# Nanobody design review: a Deinococcus CheY protein

The target was the putative response regulator CheY from Deinococcus, possibly a single domain of it.

Target sequence: MRPTLRILLLEPDPGDLLLVQEALSRHPAVAVTCCQCAADVLSALRDPDLTLPHLILMEPYLPKESGVDLIRTIKNDPRSGFIPLIALSSVDDMASVALAYSLGVSSYVLKPSTYKDFEARLDAMLNFWHFAGQHLPVAQ

Starting nanobody, numbered sequentially along the chain: QVQLVESGGALVQPGGSLRLSCAASGFTIDDYFMRWYRQAPGKEREWVAGMIGGTGATSYEDSVKGRFTISRDDARNTVYLQMNSLKPEDTAVYYCNVRLGRYYWGQGTQVTVSS

Modelled complex:
């Protein structure tokens, strides 16, 4: 039995959150913690009673706060800095993509237009981390 | 060319009902994530409802849940928002939205709830 992959998801738009949750729901070996703001993410990563995620999947360009500052905070904290962070965004200009990589984002994934393509991209990402990725031991 | 045209906005009394339509052209809506947003005067645009193509899954902003229903007619390439039990705080310009590489918005339709 494959160990459960824990994903911390930051998506501030409830419509896009529905899309991502629906696509991830097809993967029974995935557990998702959903966040809508930076405070939720930091609370989850800093709570000593919560198990750290194997992956962070996040929108880096937040409507009312700095996702850039959030990424810096996550990556500079020894507790969370090793966790792979995958950007999932509709922002596609080269300067924004390059900035995210310079902050230590592991991959920048553009949000596809159709649900079928969204599902396919998330499936590819999950297969990589289940098959090829090294991640932390599952907590008991 | 991709176009979204909203219609059906009107002045209604509190407790009334309206159905908004979003006619799409330049693409077929059935595989796409179609959404409704609204913007009240002096406020930021906020998400109202969304419907995922393929699965038909829907979600709603908490303040409209149980009162608003998103639906679509693939044959007419049109998305609807049925709004029941309307309140003065539902007064806004309502926008239809889709992403096709970039976001496309309609011009909006005004809903006013006032006695």

All structures and binding effects described here came from computation rather than experiment.

## Step 1: aspartate 31 to asparagine, isoleucine 52 to aspartate, threonine 55 to leucine

The starting nanobody could not be placed reliably on the target, so Asp31 in CDR1 and Ile52 and Thr55 in CDR2 had no assignable partners. Together the changes were predicted to be harmful, and the starting design remained the template. The variant's placement was also uncertain, leaving no contacts to explain the result.

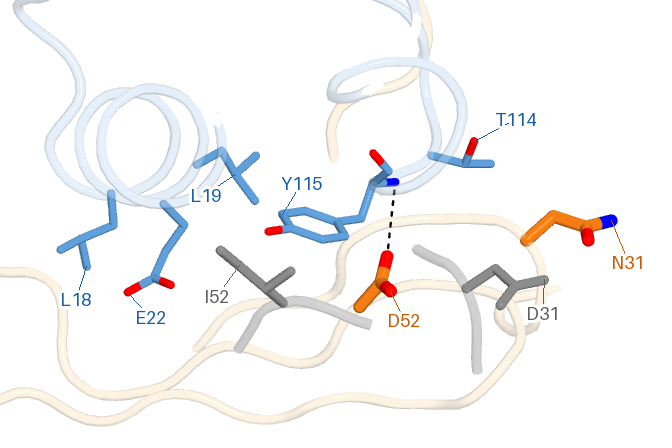
Isoleucine 52 to aspartate and aspartate 31 to asparagine, with old side chains in gray, new ones in orange, and target residues including Leu19, Glu22 and Tyr115 in blue. In every panel, a dashed line is a polar contact in that particular model; the text counts only contacts that most of the models share.

## Step 2: leucine 100 to isoleucine

Leu100, in CDR3, likewise had no known partner. Predicted binding improved, and this design became the template. The nanobody now had a defined position, although Ile100 only grazed the target's Ser113. Branching closer to the backbone may have favored a suitable loop shape.

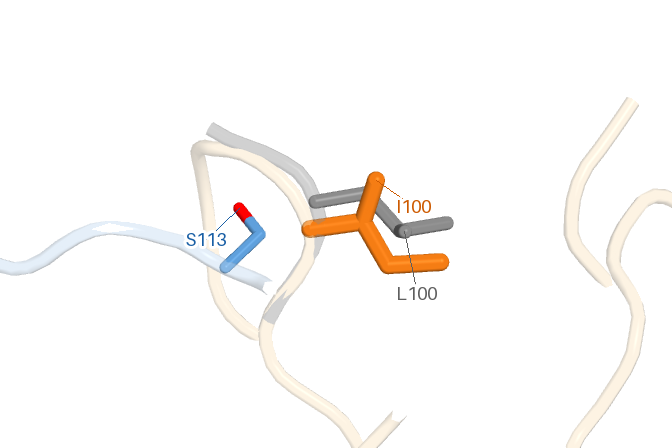
Leucine 100 to isoleucine, with target Ser113.

## Step 3: glycine 101 to arginine

The backbone of Gly101 in CDR3 hydrogen-bonded to the target's Ser113. The change was predicted to be harmless but no real gain, so glycine stayed. Arg101 kept that bond, and its long side chain apparently found nothing to add.

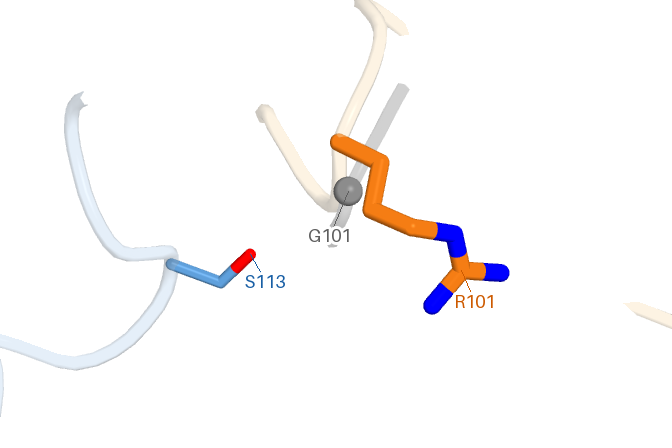
Glycine 101 to arginine, with target Ser113.

## Step 4: phenylalanine 33 to tryptophan, isoleucine 52 to leucine, tyrosine 103 to serine

Phe33 in CDR1 rested on the target's helical Gly15, Leu18 and Leu19, while Ile52 met its Leu18, Leu19, Glu22 and Tyr115. Tyr103 in CDR3 brushed the target's Asp16 and Ser90. The predicted effect was negative, and the template was retained. The complex lost its defined arrangement, perhaps because tryptophan crowded the helix or leucine fitted it poorly.

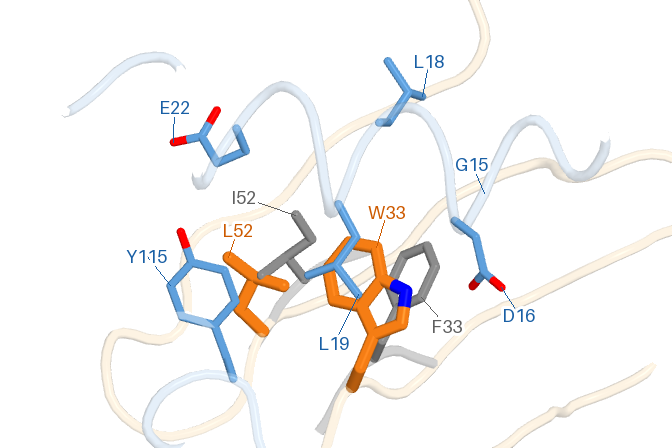
Phenylalanine 33 to tryptophan and isoleucine 52 to leucine, with target Gly15, Leu18, Leu19 and Tyr115.

## Step 5: phenylalanine 33 to valine, threonine 55 to lysine, alanine 57 to valine

Phe33 covered the target's Gly15, Leu18 and Leu19. In CDR2, Thr55 leaned on the target's Tyr115, and Ala57 scarcely reached its Leu18 and Glu22. Predicted binding improved greatly, and all three changes entered the template.

Val33 still contacted the target's Gly15 and Leu19, while Val57 packed against its Leu18 and Glu22. Lys55 kept the Tyr115 contact and formed a salt bridge with the target's Glu22. The nanobody's Asp31 also gained packing and a backbone-to-backbone hydrogen bond with Tyr115. A smaller residue 33 may have let the nanobody settle closer, with complementary charge helping, but no change was tested alone.

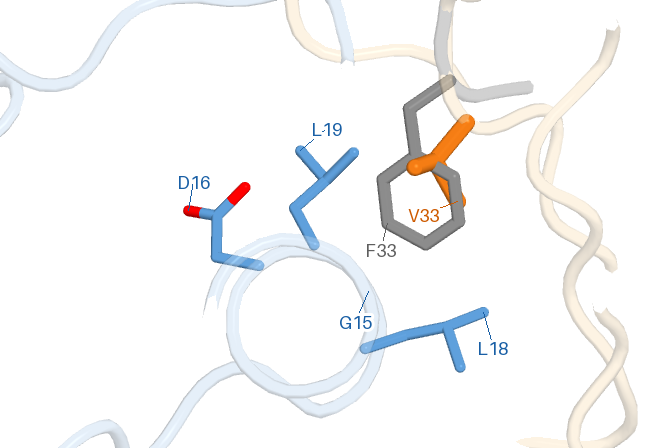
Phenylalanine 33 to valine, with target Gly15, Asp16, Leu18 and Leu19.

## Step 6: aspartate 31 to serine, arginine 35 to tyrosine, glycine 101 to valine

Asp31 lay against the target's Thr114 and Tyr115 and hydrogen-bonded to the backbones of Tyr115 and Lys116. Arg35 in CDR1 formed salt bridges with the target's Asp13 and Asp16, and Gly101 bonded to its Ser113. This set was predicted to be very harmful and was dropped.

Ser31 kept only the Tyr115 backbone bond, and Val101 lost the Ser113 bond. Tyr35 bonded to the target's Gly15 backbone but offered no charge to the aspartates, a plausible major cost.

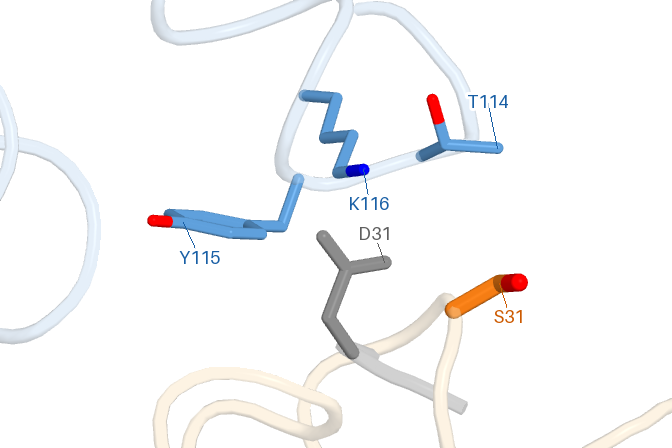
Aspartate 31 to serine, with target Thr114, Tyr115 and Lys116.

## Step 7: valine 57 to tyrosine, threonine 58 to methionine, glycine 101 to tyrosine

Val57 sat on the target's Leu18 and Glu22, neighboring Thr58 skimmed Leu18, and Gly101 bonded to the target's Ser113. Predicted binding was reduced, so the template stood. Tyr57 kept only Glu22, Met58 made no lasting contact, and Tyr101 lost the backbone bond. Poorer coverage of the hydrophobic Leu18 may have contributed.

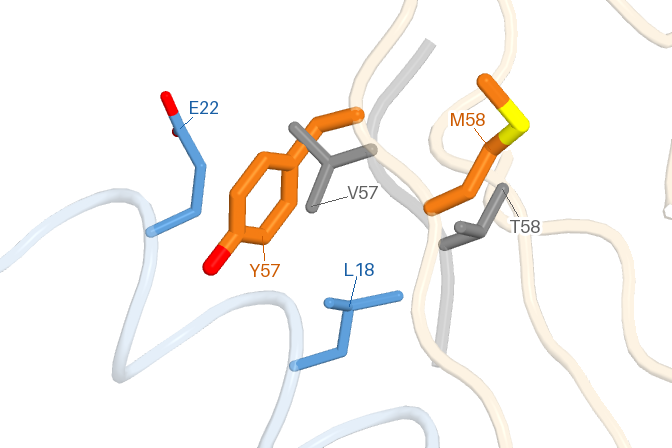
Valine 57 to tyrosine and threonine 58 to methionine, with target Leu18 and Glu22.

## Step 8: lysine 55 to leucine, threonine 58 to tryptophan, serine 59 to tryptophan

Lys55 paired with the target's Glu22 and packed on its Tyr115. Ser59 in CDR2 rested on the target's Leu18, which Thr58 touched lightly. The predicted effect was strongly negative, and none of the changes was kept. No reliable placement remained. Leucine could not form the salt bridge, and adjacent tryptophans may have been too bulky beside the helix.

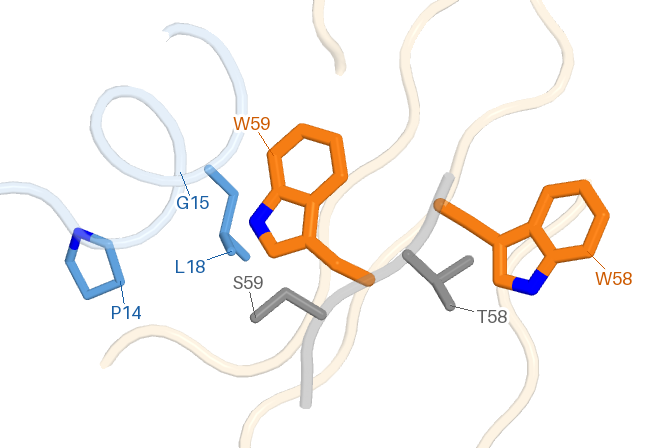
Serine 59 to tryptophan and threonine 58 to tryptophan, with target Pro14, Gly15 and Leu18.

## Step 9: valine 33 to serine, arginine 99 to asparagine

Val33 contacted the target's Gly15 and Leu19. Arg99 in CDR3 formed a salt bridge with the target's Asp16, packed on its Ser90 and Lys111, and hydrogen-bonded with its Pro112 and Ser113. The pair was predicted to be harmful and was set aside.

Ser33 retained only Leu19. Asn99 hydrogen-bonded to Asp16 and Ser90, but this short, neutral side chain probably could not replace arginine's charge and reach.

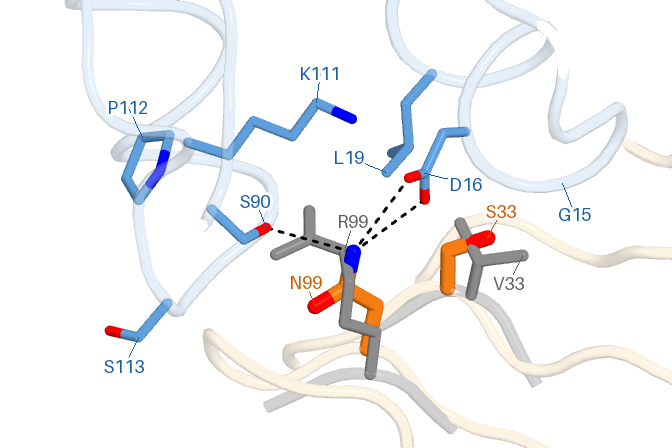
Arginine 99 to asparagine and valine 33 to serine, with target Gly15, Asp16, Leu19, Ser90 and Lys111.

## Step 10: lysine 55 to threonine, valine 57 to leucine, tyrosine 103 to serine

Lys55 engaged the target's Glu22 and Tyr115, Val57 its Leu18 and Glu22, and Tyr103 now hydrogen-bonded to its Asp13. Predicted binding was sharply reduced, leaving the template in place. Thr55 lost the salt bridge, Leu57 lost Leu18, and Ser103 fell out of steady contact. The losses probably added up, despite a new salt bridge from the nanobody's Arg99 to Asp13.

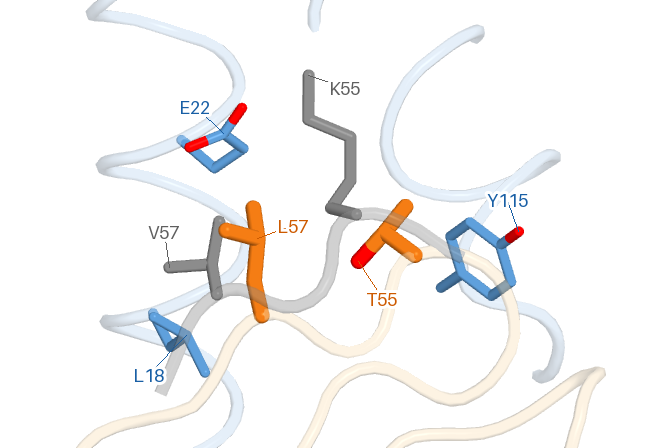
Valine 57 to leucine and lysine 55 to threonine, with target Leu18, Glu22 and Tyr115.

## Step 11: tyrosine 32 to histidine, isoleucine 52 to tryptophan

Tyr32 in CDR1 lay along the target's Ser113 and Thr114 loop, and Ile52 nestled among its Leu18, Leu19, Glu22 and Tyr115. These changes were predicted to be highly harmful and were discarded. The nanobody's position became uncertain again. Tryptophan may have overfilled the space at 52, although the histidine could share the blame.

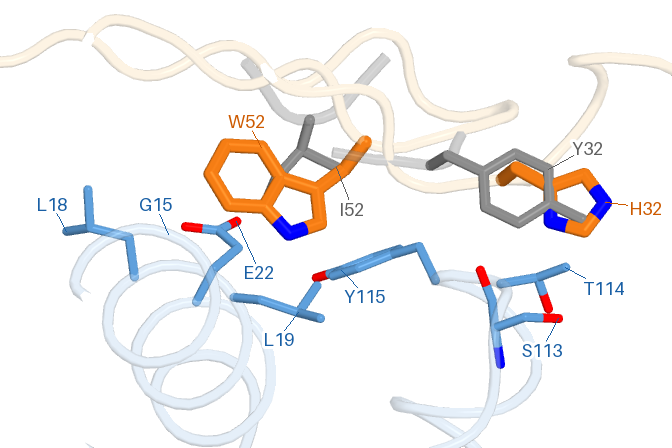
Isoleucine 52 to tryptophan and tyrosine 32 to histidine, with target Leu18, Leu19, Ser113, Thr114 and Tyr115.

## Step 12: glycine 101 to arginine

This change was repeated on the newer template, where Gly101 still bonded to the target's Ser113. Predicted binding was essentially unchanged, and glycine was retained. Arg101 only brushed the target's Asp92 and Ser113, and both it and Arg99 lacked their backbone bonds to Ser113. Those bonds therefore seemed dispensable, making them a weak explanation for earlier setbacks.

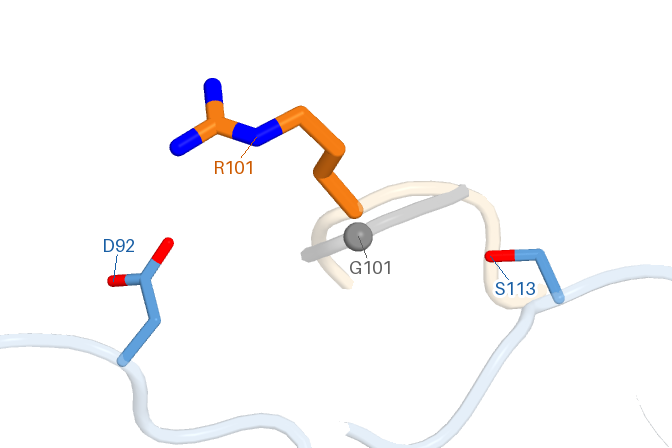
Glycine 101 to arginine, with target Asp92 and Ser113.

## Step 13: aspartate 30 to serine, glycine 50 to isoleucine

Asp30 in CDR1 had no persistent partner, and Gly50 in CDR2 barely reached the target's Leu18. The changes were predicted to be helpful, and both joined the template.

Ile50 packed on the target's Pro14 and Gly15, while Ser30 grazed its Tyr115. The nanobody's Lys55 gained a backbone bond to Tyr115 and a salt bridge with the target's Glu119, though it also neared the like-charged Arg26. A few contacts elsewhere faded. Filling the space left by glycine was a likely benefit, but the two changes were not separated.

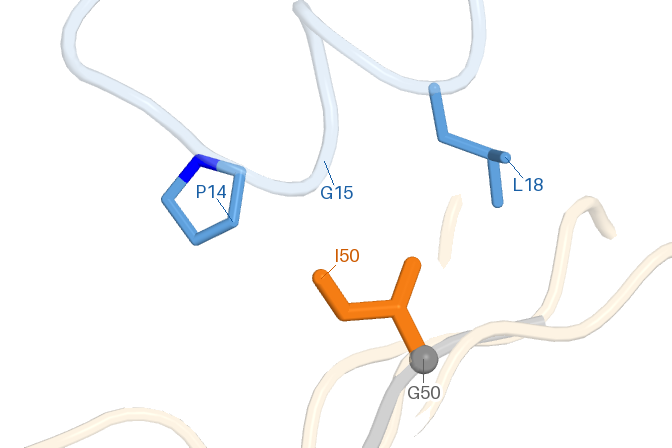
Glycine 50 to isoleucine, with target Pro14, Gly15 and Leu18.

## Step 14: tyrosine 32 to alanine, glycine 54 to alanine, valine 57 to isoleucine

Tyr32 packed on the target's Ser113 and Thr114, Gly54 in CDR2 skimmed its Tyr115, and Val57 met its Leu18 and Glu22. A strongly negative effect was predicted, so the template was kept.

Ala32 lost the loop contacts, Ala54 added nothing, and Ile57 lost Leu18. The nanobody's Lys55 also gave up its Glu22 salt bridge. Removing the aromatic ring and disturbing CDR2 probably outweighed the hydrogen bonds gained elsewhere.

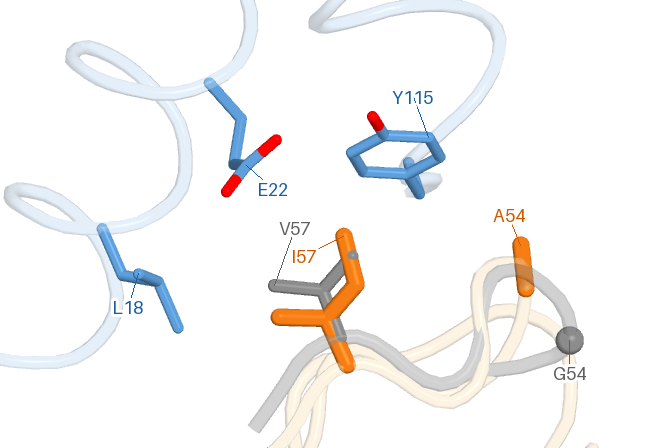
Valine 57 to isoleucine and glycine 54 to alanine, with target Leu18, Glu22 and Tyr115.

## Step 15: valine 33 to glutamine, lysine 55 to asparagine, glycine 101 to glutamine

Val33 touched the target's Gly15 and Leu19, Lys55 bridged its Glu22 and Glu119 beside Tyr115, and Gly101 bonded to its Ser113. Predicted binding was greatly reduced, and the changes were not adopted.

Gln33 kept valine's contacts and added a bond to the Gly15 backbone, while Gln101 merely brushed Ser113. Asn55 formed neither salt bridge, making the missing positive charge the likeliest cause.

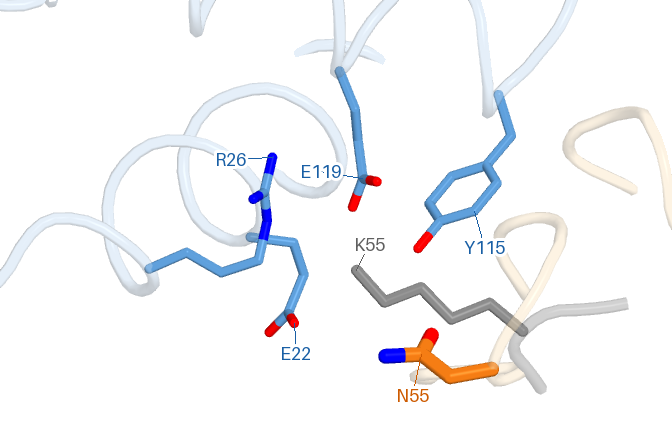
Lysine 55 to asparagine, with target Glu22, Arg26, Tyr115 and Glu119.

## The resulting design

The best design came from step 13. It carried Ser30, Val33, Ile50, Lys55, Val57 and Ile100, had a confidently modelled interface, and was predicted to bind far better than the start.

Final sequence: QVQLVESGGALVQPGGSLRLSCAASGFTISDYVMRWYRQAPGKEREWVAIMIGGKGVTSYEDSVKGRFTISRDDARNTVYLQMNSLKPEDTAVYYCNVRIGRYYWGQGTQVTVSS

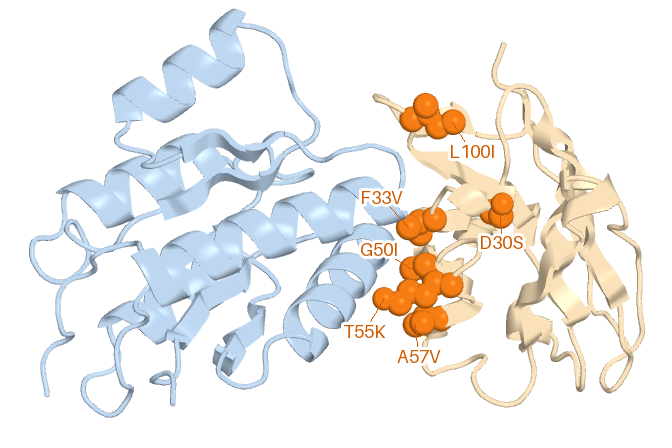
The whole final complex, with the target in pale blue, the nanobody in pale orange, and side chains that differ from the start as orange spheres.

## What the target wants from a binder

The predictions favored compact hydrophobic side chains against the target's helix from Pro14 to Glu22, supplied by the nanobody's Val33, Ile50, Ile52 and Val57. They also favored long, positive side chains at the acidic sites on either side: Arg35 and Arg99 toward the target's Asp13 and Asp16, and Lys55 toward its Glu22 and Glu119. The nanobody's Tyr32 and Asp31 backbone held the target's Ser113 to Tyr115 stretch, while Tyr103 bonded to its Asp13. Ile100 helped despite little direct contact, and position 101 tolerated arginine without benefit.

Most changes were tested in groups, so individual warnings remain inferences. The predictions argued against removing those positive charges, replacing Tyr32 or Tyr103 with smaller residues, placing tryptophan against the helix, and enlarging Val57, whose larger replacements all lost contact with the target's Leu18.